# An antibody Fv against a Bacillaceae S33-domain protein

An arginine near the target's N-terminus sits among side chains from both antibody chains, with a glutamate answering its charge. The target is a serine aminopeptidase S33 domain-containing protein from Bacillaceae, possibly just one domain of it. All structures and effects on binding here are computed, and none is measured.

Target: MHIRPAKELFLKGNDKGILLLHSYTSHTRDMKKLAEYLNKQIDCTCYVPLFNGHGEQSESLLTTTIHDWWKDVQEAYDFLQTQGVKKISVIGLSVGGIFTLKLAQEKPIDRLIVMSVPKDRTP

Starting Fv: VH: QVQLQETGGGLVQPGGSMKISCVTSGFTFSRYYSSWVRQSPGKGLEWVAEIATKRDGRTTYYAPSVKGRFTVSRDDSQNMVYLQMNNLRAEDTGIYYCAQSSGFIDAMEYWGQGTTVTVSS VL: DIVLTQTPLTLPVSPGQRATISCRASQSIANELKDALNWYQQKPGQPPKLLVHAASQLESGVPARFSGSGSGTDFTLTIHPVEPEDFATYYCQQIFANPITFGGGTKLEIK

The predicted pose of the binder on its target:
């Protein structure tokens, strides 16, 4: 038996979309709890992409992983637009907060919340 | 419009080989894991093989019943997935479906109509 | 391999009634985010059609009379009220571990 890697969490709700971005697998539970809370309490459509950086030992893979994560963020935003949402808000934690700020420069975002961003990063 | 079409099925003798294909359109194929799932009379649905995205290394996975005999591959530029089946046995007889599993939800979202493979002497 | 046991094998119901289909996994199929259990409907001569993913999330276009519930090892697909077009075979699927496995199916029949 070979356990499959966890993939993202999608919770369908109303026409208000929330994209929840995290950087590390250890933060997945917090984003899951927040997504479930928001979906249950305000019936919003929530999407939590999972950023996987499994098992590789080379610097070139680490650089590729960061580029792949940014592409995943852009695609997650576009996916939410295809789900019938009218407005998309973004919540980002740590490196996900950096992606949140970058996404806001390129795409319409209704509201944004950025938490625990590394201190060398400025909006 | 999402479309999936399997081709290449037919009658083959035990021990023979066959390659089946699935052409896709209407979605971003390169973002989807592709699976082959078969269905035979007297059995339900049986997962056969899967190939990951380029991002995940195009890693291949096989059911124990076909490992070593079947090879799954993909061509993202042509939106195609393939299944090379060697050393075919009677128990490989069935309808073979091409199924697509996205990175946005973890399920087989798109299925083709299937192609029938019959292994009989 | 993770075995999915569906009950009942055949479920006779009349239109307007509630249908309840059970899927039991031989071990937990919950990952850190969700229960990796999907439900499919299959009508004769057609491929399976996704109804529910992550145990309880209805696929777009699936009528609200369908619902999925459960966690860990015990899962349920409920159809209420049953409509004439719902007579079909229903399969659960785990996508928690390779090999991916399906339940044996439950045939929903007109009573």
């Amino acid at each position: 038996m070979h356990i499959r890697p966890a993939k993202e969490l999608f919770l369908k709700g109303n026409d208000k979309g929330i994209l929840l971005l995290h950087s590390y697998t250890s933060h997945t539970r917090d984003m899951k709890k927040l997504a479930e809370y928001l979906n249950k309490q305000i019936d919003c459509t929530c999407y939590v992409p999972l950023f996987n950086g499994h098992g590789e030992q080379s610097e070139s893979l680490l650089t590729t992983t960061i580029h792949d994560w940014w592409k995943d963020v852009q695609e997650a935003y576009d996916f939410l637009q295809t789900q019938g949402v009218k407005k998309i808000s973004v919540i980002g934690l740590s490196v996900g907060g950096i992606f949140t700020l970058k996404l806001a420069q390129e795409k319409p975002i209704d509201r944004l919340i950025v938490m625990s961003v590394p201190k060398d990063r400025t909006p | 419009q999402v479309q999936l079409q399997e081709t290449g099925g037919g009658l083959v003798q035990p021990g023979g080989s066959m390659k089946i294909s699935c052409v896709t359109s209407g979605f971003t194929f390169s973002r989807y894991y592709s699976s082959w799932v078969r269905q035979s009379p007297g059995k339900g649905l049986e997962w056969v093989a899967e190939i990951a995205t380029k991002r995940d290394g195009r890693t291949t996975y096989y059911a124990p019943s076909v490992k070593g005999r079947f090879t799954v591959s993909r061509d993202d530029s042509q939106n195609m997935v393939y299944l090379q089946m060697n050393n075919l046995r009677a128990e490989d007889t069935g309808i073979y479906y091409c199924a697509q599993s996205s990175g946005f939800i973890d399920a087989m979202e798109y299925w083709g109509q299937g192609t029938t493979v019959t292994v009989s002497s | 391999d993770i075995v999915l046991t569906q009950t009942p094998l055949t479920l006779p119901v009349s239109p307007g009634q509630r249908a309840t289909i059970s899927c039991r996994a031989s071990q937990s199929i919950a990952n850190e985010l969700k229960d990796a259990l999907n439900w499919y409907q299959q009508k004769p001569g057609q491929p399976p059609k996704l109804l529910v993913h992550a145990a309880s999330q209805l696929e777009s276009g699936v009528p609200a009379r369908f619902s999925g519930s459960g966690s860990g090892t015990d899962f349920t697909l409920t159809i209420h009220p049953v409509e004439p077009e719902d007579f079909a075979t229903y399969y659960c699927q785990q996508i928690f571990a390779n090999p991916i496995t399906f339940g044996g199916g439950t045939k929903l029949e007109i009573k």

That arginine is R4. Binder residues carry VH or VL and are numbered sequentially along each chain; unprefixed residues belong to the target. Each trial makes one or more swaps in the baseline, the best design so far.

## CDR-H3 and CDR-L3

How would binding shift if the binder took on VH F104P and VL N98T? It is predicted to weaken sharply. VH F104 rests against Y47, E75 and F79, while VL N98 hydrogen-bonds to R4 and the H2 backbone. The variant has no reliable pose, so its contacts are unknown.

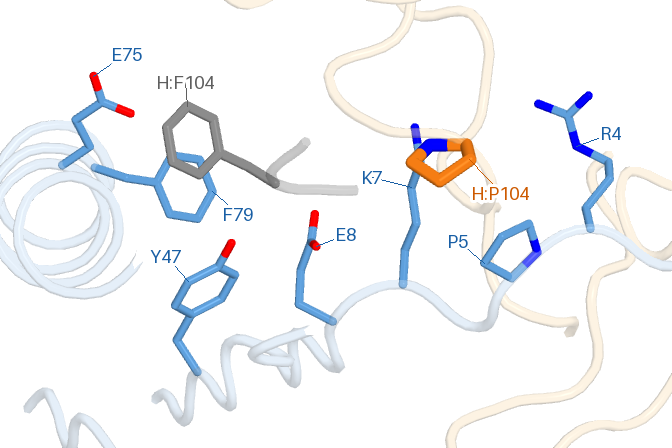
VH F104P overlaid on the baseline pose near Y47, E75 and F79, with the old side chain gray, the new one orange and target residues blue. Dashes in these pictures mark polar contacts in a single prediction; the discussion ignores those that don't recur across predictions.

Does VH F104P alone tighten or loosen the modelled complex? It loosens it greatly, again leaving the pose uncertain. In this baseline, the loop may depend on the phenylalanine ring or be unable to accommodate proline's constrained backbone.

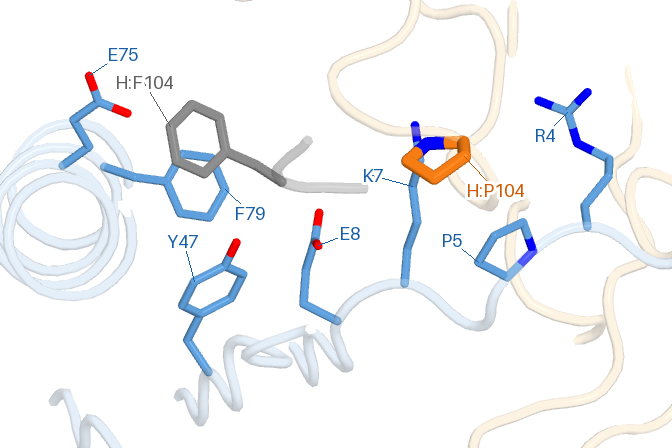
VH F104P overlaid on the baseline pose beside Y47, E75 and F79.

## The acidic helix and the light-chain loops

Which way do VH R31N and VL I100Y shift affinity? Downward, by prediction. In CDR-H1, VH R31 forms a salt bridge with E75 despite lying near the like-charged K71; asparagine hardly reaches E75. The CDR-L3 tyrosine keeps isoleucine's packing on R4 and adds a hydrogen bond, but VL I95 and VL N98 lose theirs to R4. New contacts with K7 and H2 apparently do not compensate.

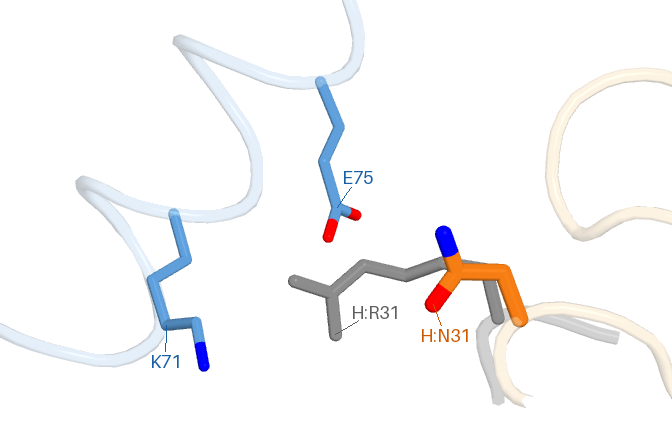
VH R31N beside K71 and E75.

Is predicted binding preserved, improved or reduced following VH R55P and VL L33F? Reduced. Proline in CDR-H2 gives up the salt bridge with D72 and only grazes N52. In CDR-L1, leucine touches E8 and T28, whereas phenylalanine spreads over A6, L9, T28, K32 and L50. VL K34 also loses its hydrogen bond to the E8 backbone. Either swap could be responsible.

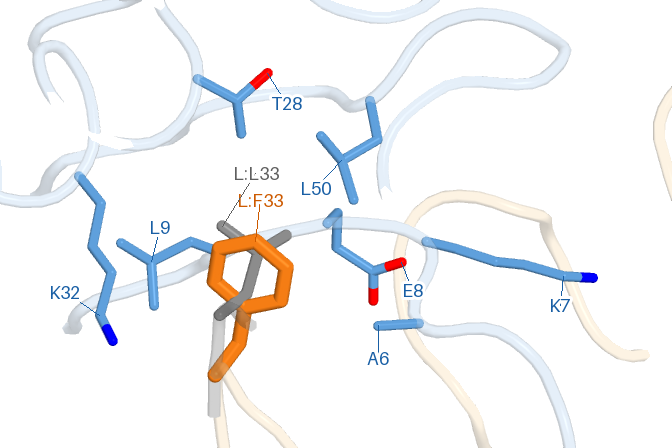
VL L33F among A6, L9, T28, K32 and L50.

How would binding respond to VH R31M and VL S60M? It is expected to weaken. Methionine at VH 31 still lies against E75 but cannot pair with its charge. In CDR-L2, the other methionine reaches Q83, where serine only brushed K12. Both trials that neutralize VH 31 suggest its charge matters, though neither isolates it.

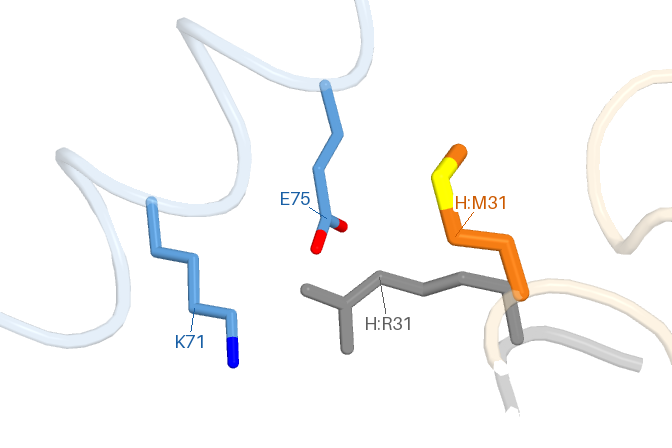
VH R31M beside K71 and E75.

Do VH R55M and VL I100D tighten or loosen the modelled complex? They loosen it. Methionine abandons the D72 salt bridge and scarcely meets K71. Aspartate trades isoleucine's packing on R4 for a salt bridge, and VL N98 stops packing there too. A new charge pair does not guarantee a net gain.

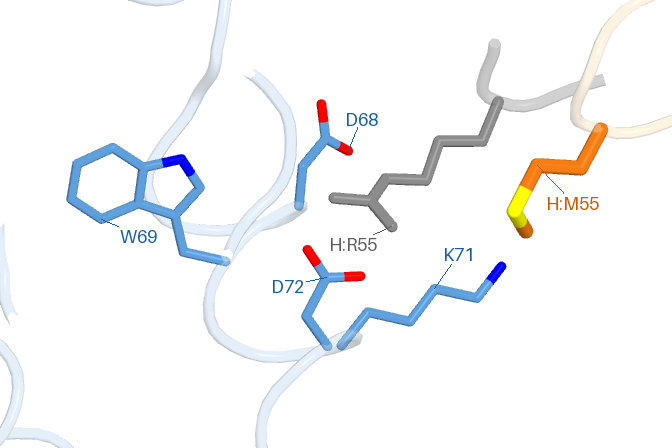
VH R55M near K71 and D72.

In which direction does VL L33G move affinity? Steeply downward in the prediction, with no dependable pose. Glycine removes the side chain lying against E8 and T28 and makes the backbone more flexible, so CDR-L1 probably loses an anchor.

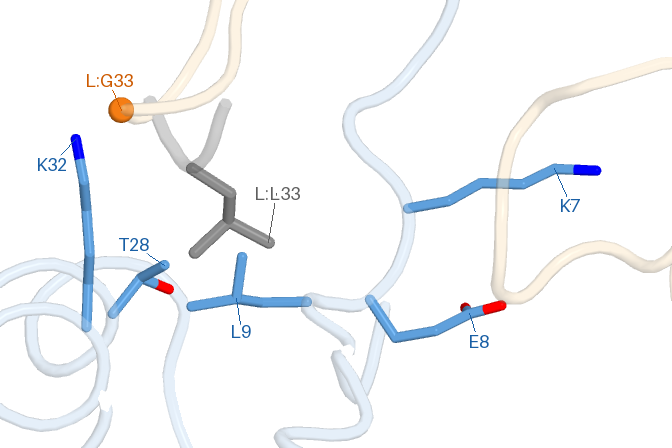
VL L33G overlaid on the baseline pose near E8, T28 and K32.

Is predicted binding preserved, improved or reduced after VL K34I and VL N98D? Reduced. The original residues hydrogen-bond to the E8 backbone and to H2 and R4, respectively. Aspartate might seem a natural partner for R4, but the variant's placement is too uncertain to show a pairing or explain the decline.

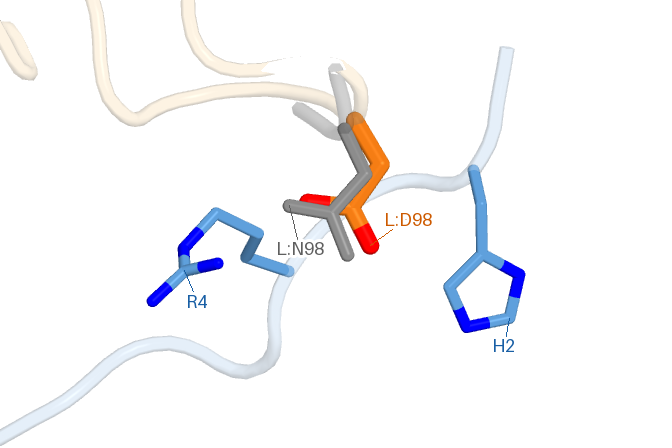
VL N98D overlaid on the baseline pose beside H2 and R4.

## CDR-H3 and its neighbors

How would binding shift with VH G103R? It is predicted to strengthen. Glycine makes only glancing contact with E8 and Y47; arginine lies along E8 and forms salt bridges with both E8 and E75. VH R31 also gains a salt bridge with D78, and VH R55 a hydrogen bond to the L50 backbone. A long, positive side chain seems well suited to this acidic gap, and the swap joins the baseline.

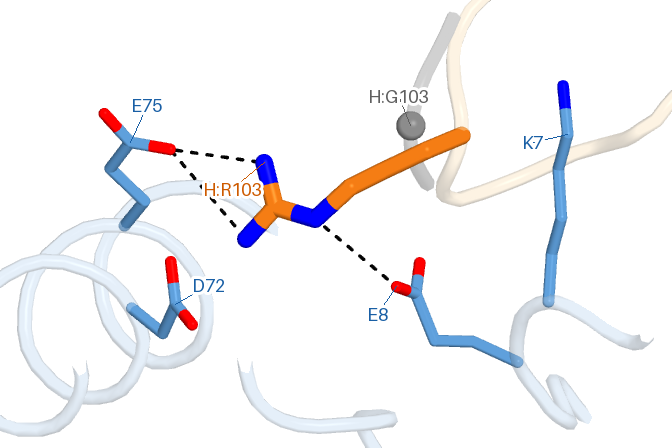
VH G103R among K7, E8, D72 and E75.

With VH R103 present, do VH F104P and VL N98T tighten or loosen the modelled complex? They tighten it, and both are carried forward. Proline keeps the packing on Y47 and F79 but leaves E75, as does the VH R103 salt bridge. Threonine retains the H2 backbone bond and packing on R4, without asparagine's hydrogen bond to R4. Meanwhile VH D106 pairs with R4, and VH Y61 engages H2.

These same swaps fared very poorly in the first trial. Perhaps VH R103 now anchors the loop well enough for proline's rigidity to be useful.

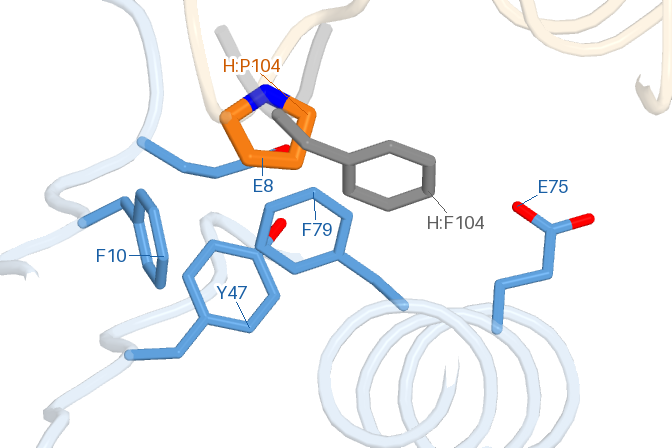
VH F104P beside Y47, E75 and F79.

Which way do VH R31N and VH P104F shift affinity? Downward, by prediction. Asparagine forfeits the salt bridges with E75 and D78. Phenylalanine covers Y47 and F79 as proline does, and VH R103 regains its E75 pairing. The lost charge is a plausible cause, though the returning ring may contribute.

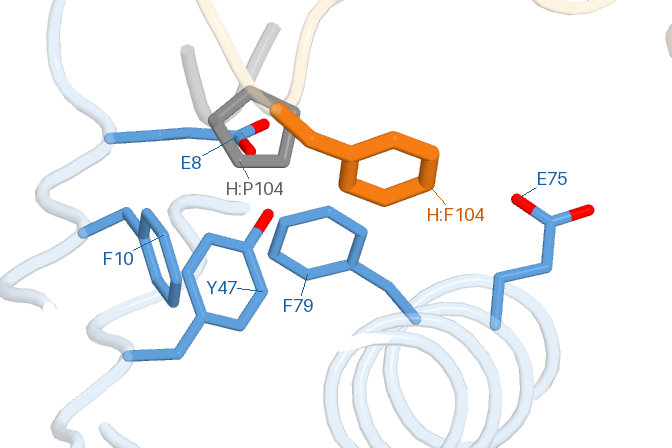
VH P104F beside Y47, E75 and F79.

Is predicted binding preserved, improved or reduced following VH P104Q and VL L33Y? Roughly preserved, so the baseline stays. Glutamine keeps proline's packing and adds hydrogen bonds to Y47 and E75. Tyrosine lies along A6 through L9 and hydrogen-bonds to T28, but gives up leucine's contacts with K32. The E75 salt bridge passes from VH R31 to VH R103, and VL K34 releases the E8 backbone. Gains and losses may simply cancel.

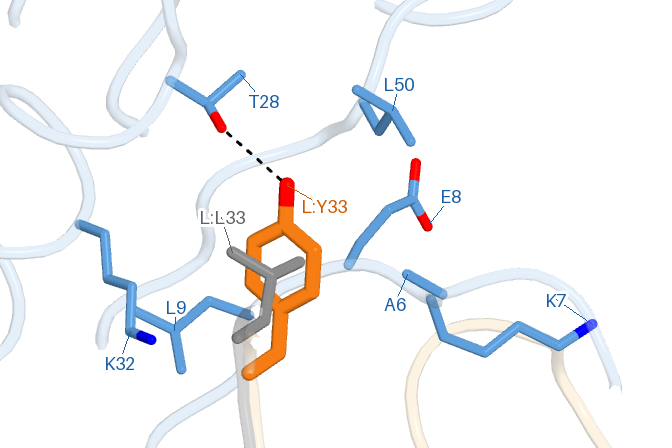
VL L33Y among A6, K7, E8, L9, T28 and K32.

## The N-terminal loop and the surfaces beside it

How would binding change with VL A36L? It is expected to strengthen. This CDR-L1 alanine has no consistent target contact, whereas leucine reaches A6, and VH D106 and VL K34 now settle against A6 too. The larger nonpolar side chain probably fills spare room around that small residue. It enters the baseline.

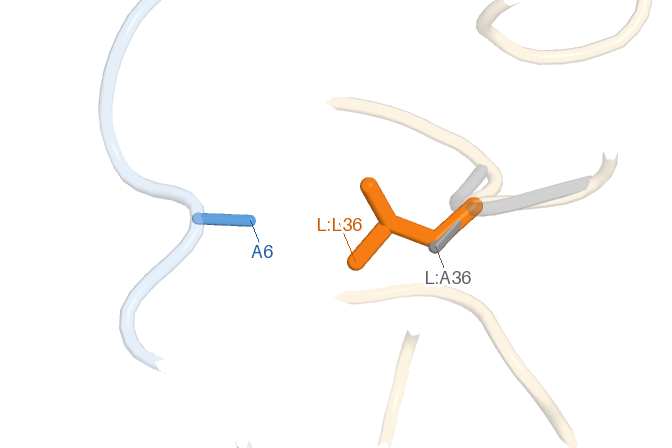
VL A36L beside A6.

Does VH P104V tighten or loosen the modelled complex? It loosens it. Valine keeps Y47 and F79 and adds F10, but VH I105 loses its packing on F79 and VH R31 its salt bridge with D78. Proline may be better than valine at positioning its neighbors.

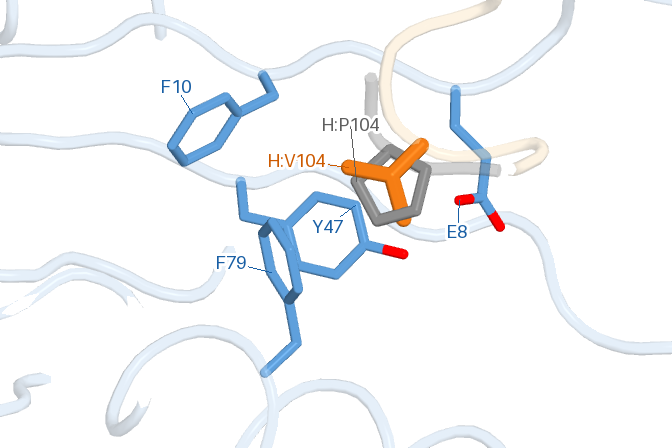
VH P104V near F10, Y47 and F79.

In which direction does VH E50Y move affinity? Far downward in the prediction, and no trustworthy pose emerges. This CDR-H2 glutamate forms a salt bridge with R4. Tyrosine removes the charge and adds bulk, either of which could unseat the arginine.

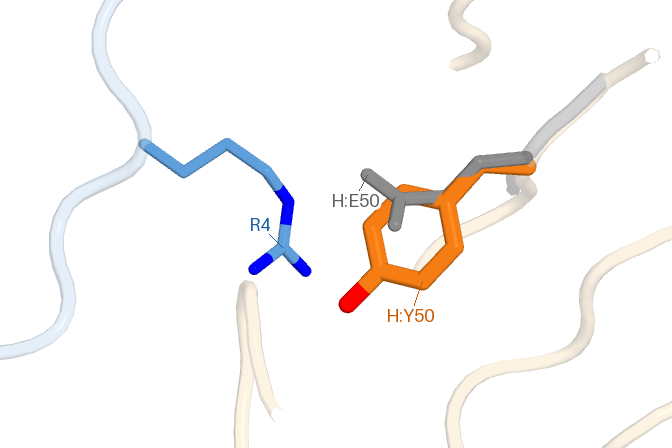
VH E50Y overlaid on the baseline pose beside R4.

Is predicted binding preserved, improved or reduced following VL L33Q? Greatly reduced, with the pose unresolved. Leucine now nestles among K7, E8, T28, R29 and K32. Those residues are polar, but their side chains also offer carbon surfaces, which a polar amide probably suits less well.

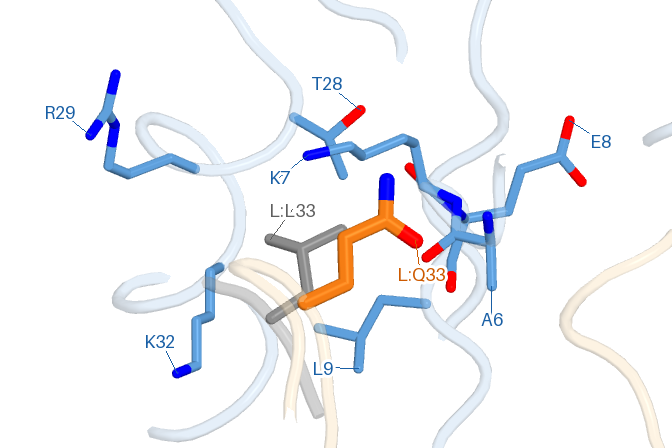
VL L33Q overlaid on the baseline pose among K7, E8, T28, R29 and K32.

## What this target wants

The best design carries VH G103R, VH F104P, VL N98T and VL A36L. It is predicted to bind far better than the starting Fv, with a confidently modelled interface.

Final Fv: VH: QVQLQETGGGLVQPGGSMKISCVTSGFTFSRYYSSWVRQSPGKGLEWVAEIATKRDGRTTYYAPSVKGRFTVSRDDSQNMVYLQMNNLRAEDTGIYYCAQSSRPIDAMEYWGQGTTVTVSS VL: DIVLTQTPLTLPVSPGQRATISCRASQSIANELKDLLNWYQQKPGQPPKLLVHAASQLESGVPARFSGSGSGTDFTLTIHPVEPEDFATYYCQQIFATPITFGGGTKLEIK

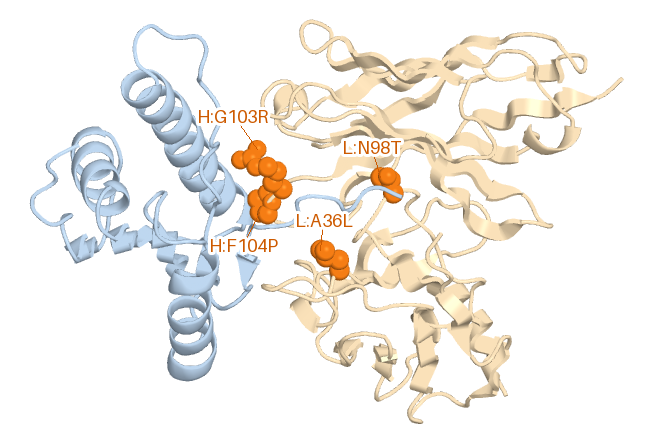
The whole final complex, with the target pale blue, the binder pale orange and the changed side chains as orange spheres.

The predictions favor complementary charge. Arginine at VH 103 pairs with E8 and E75, and glutamate at VH 50 holds R4. Arginines at VH 31 and VH 55 meet E75, D78 and D72; they look worth keeping, although neither is ever swapped alone.

They also favor nonpolar packing, with leucine at VL 33 near T28 and K32, leucine at VL 36 against A6, and isoleucine at VL 100 along R4. Proline at VH 104 suits Y47 and F79, but only in designs with VH R103. Backbone hydrogen bonds from VL I95, VL F96 and VL T98 secure the target's N-terminal stretch.

The predictions argue against glycine or glutamine at VL 33, tyrosine at VH 50, valine in place of VH P104, and neutralizing the arginines that face the acidic helix. A swap that adds contacts is best judged by what its neighbors gain or lose as well.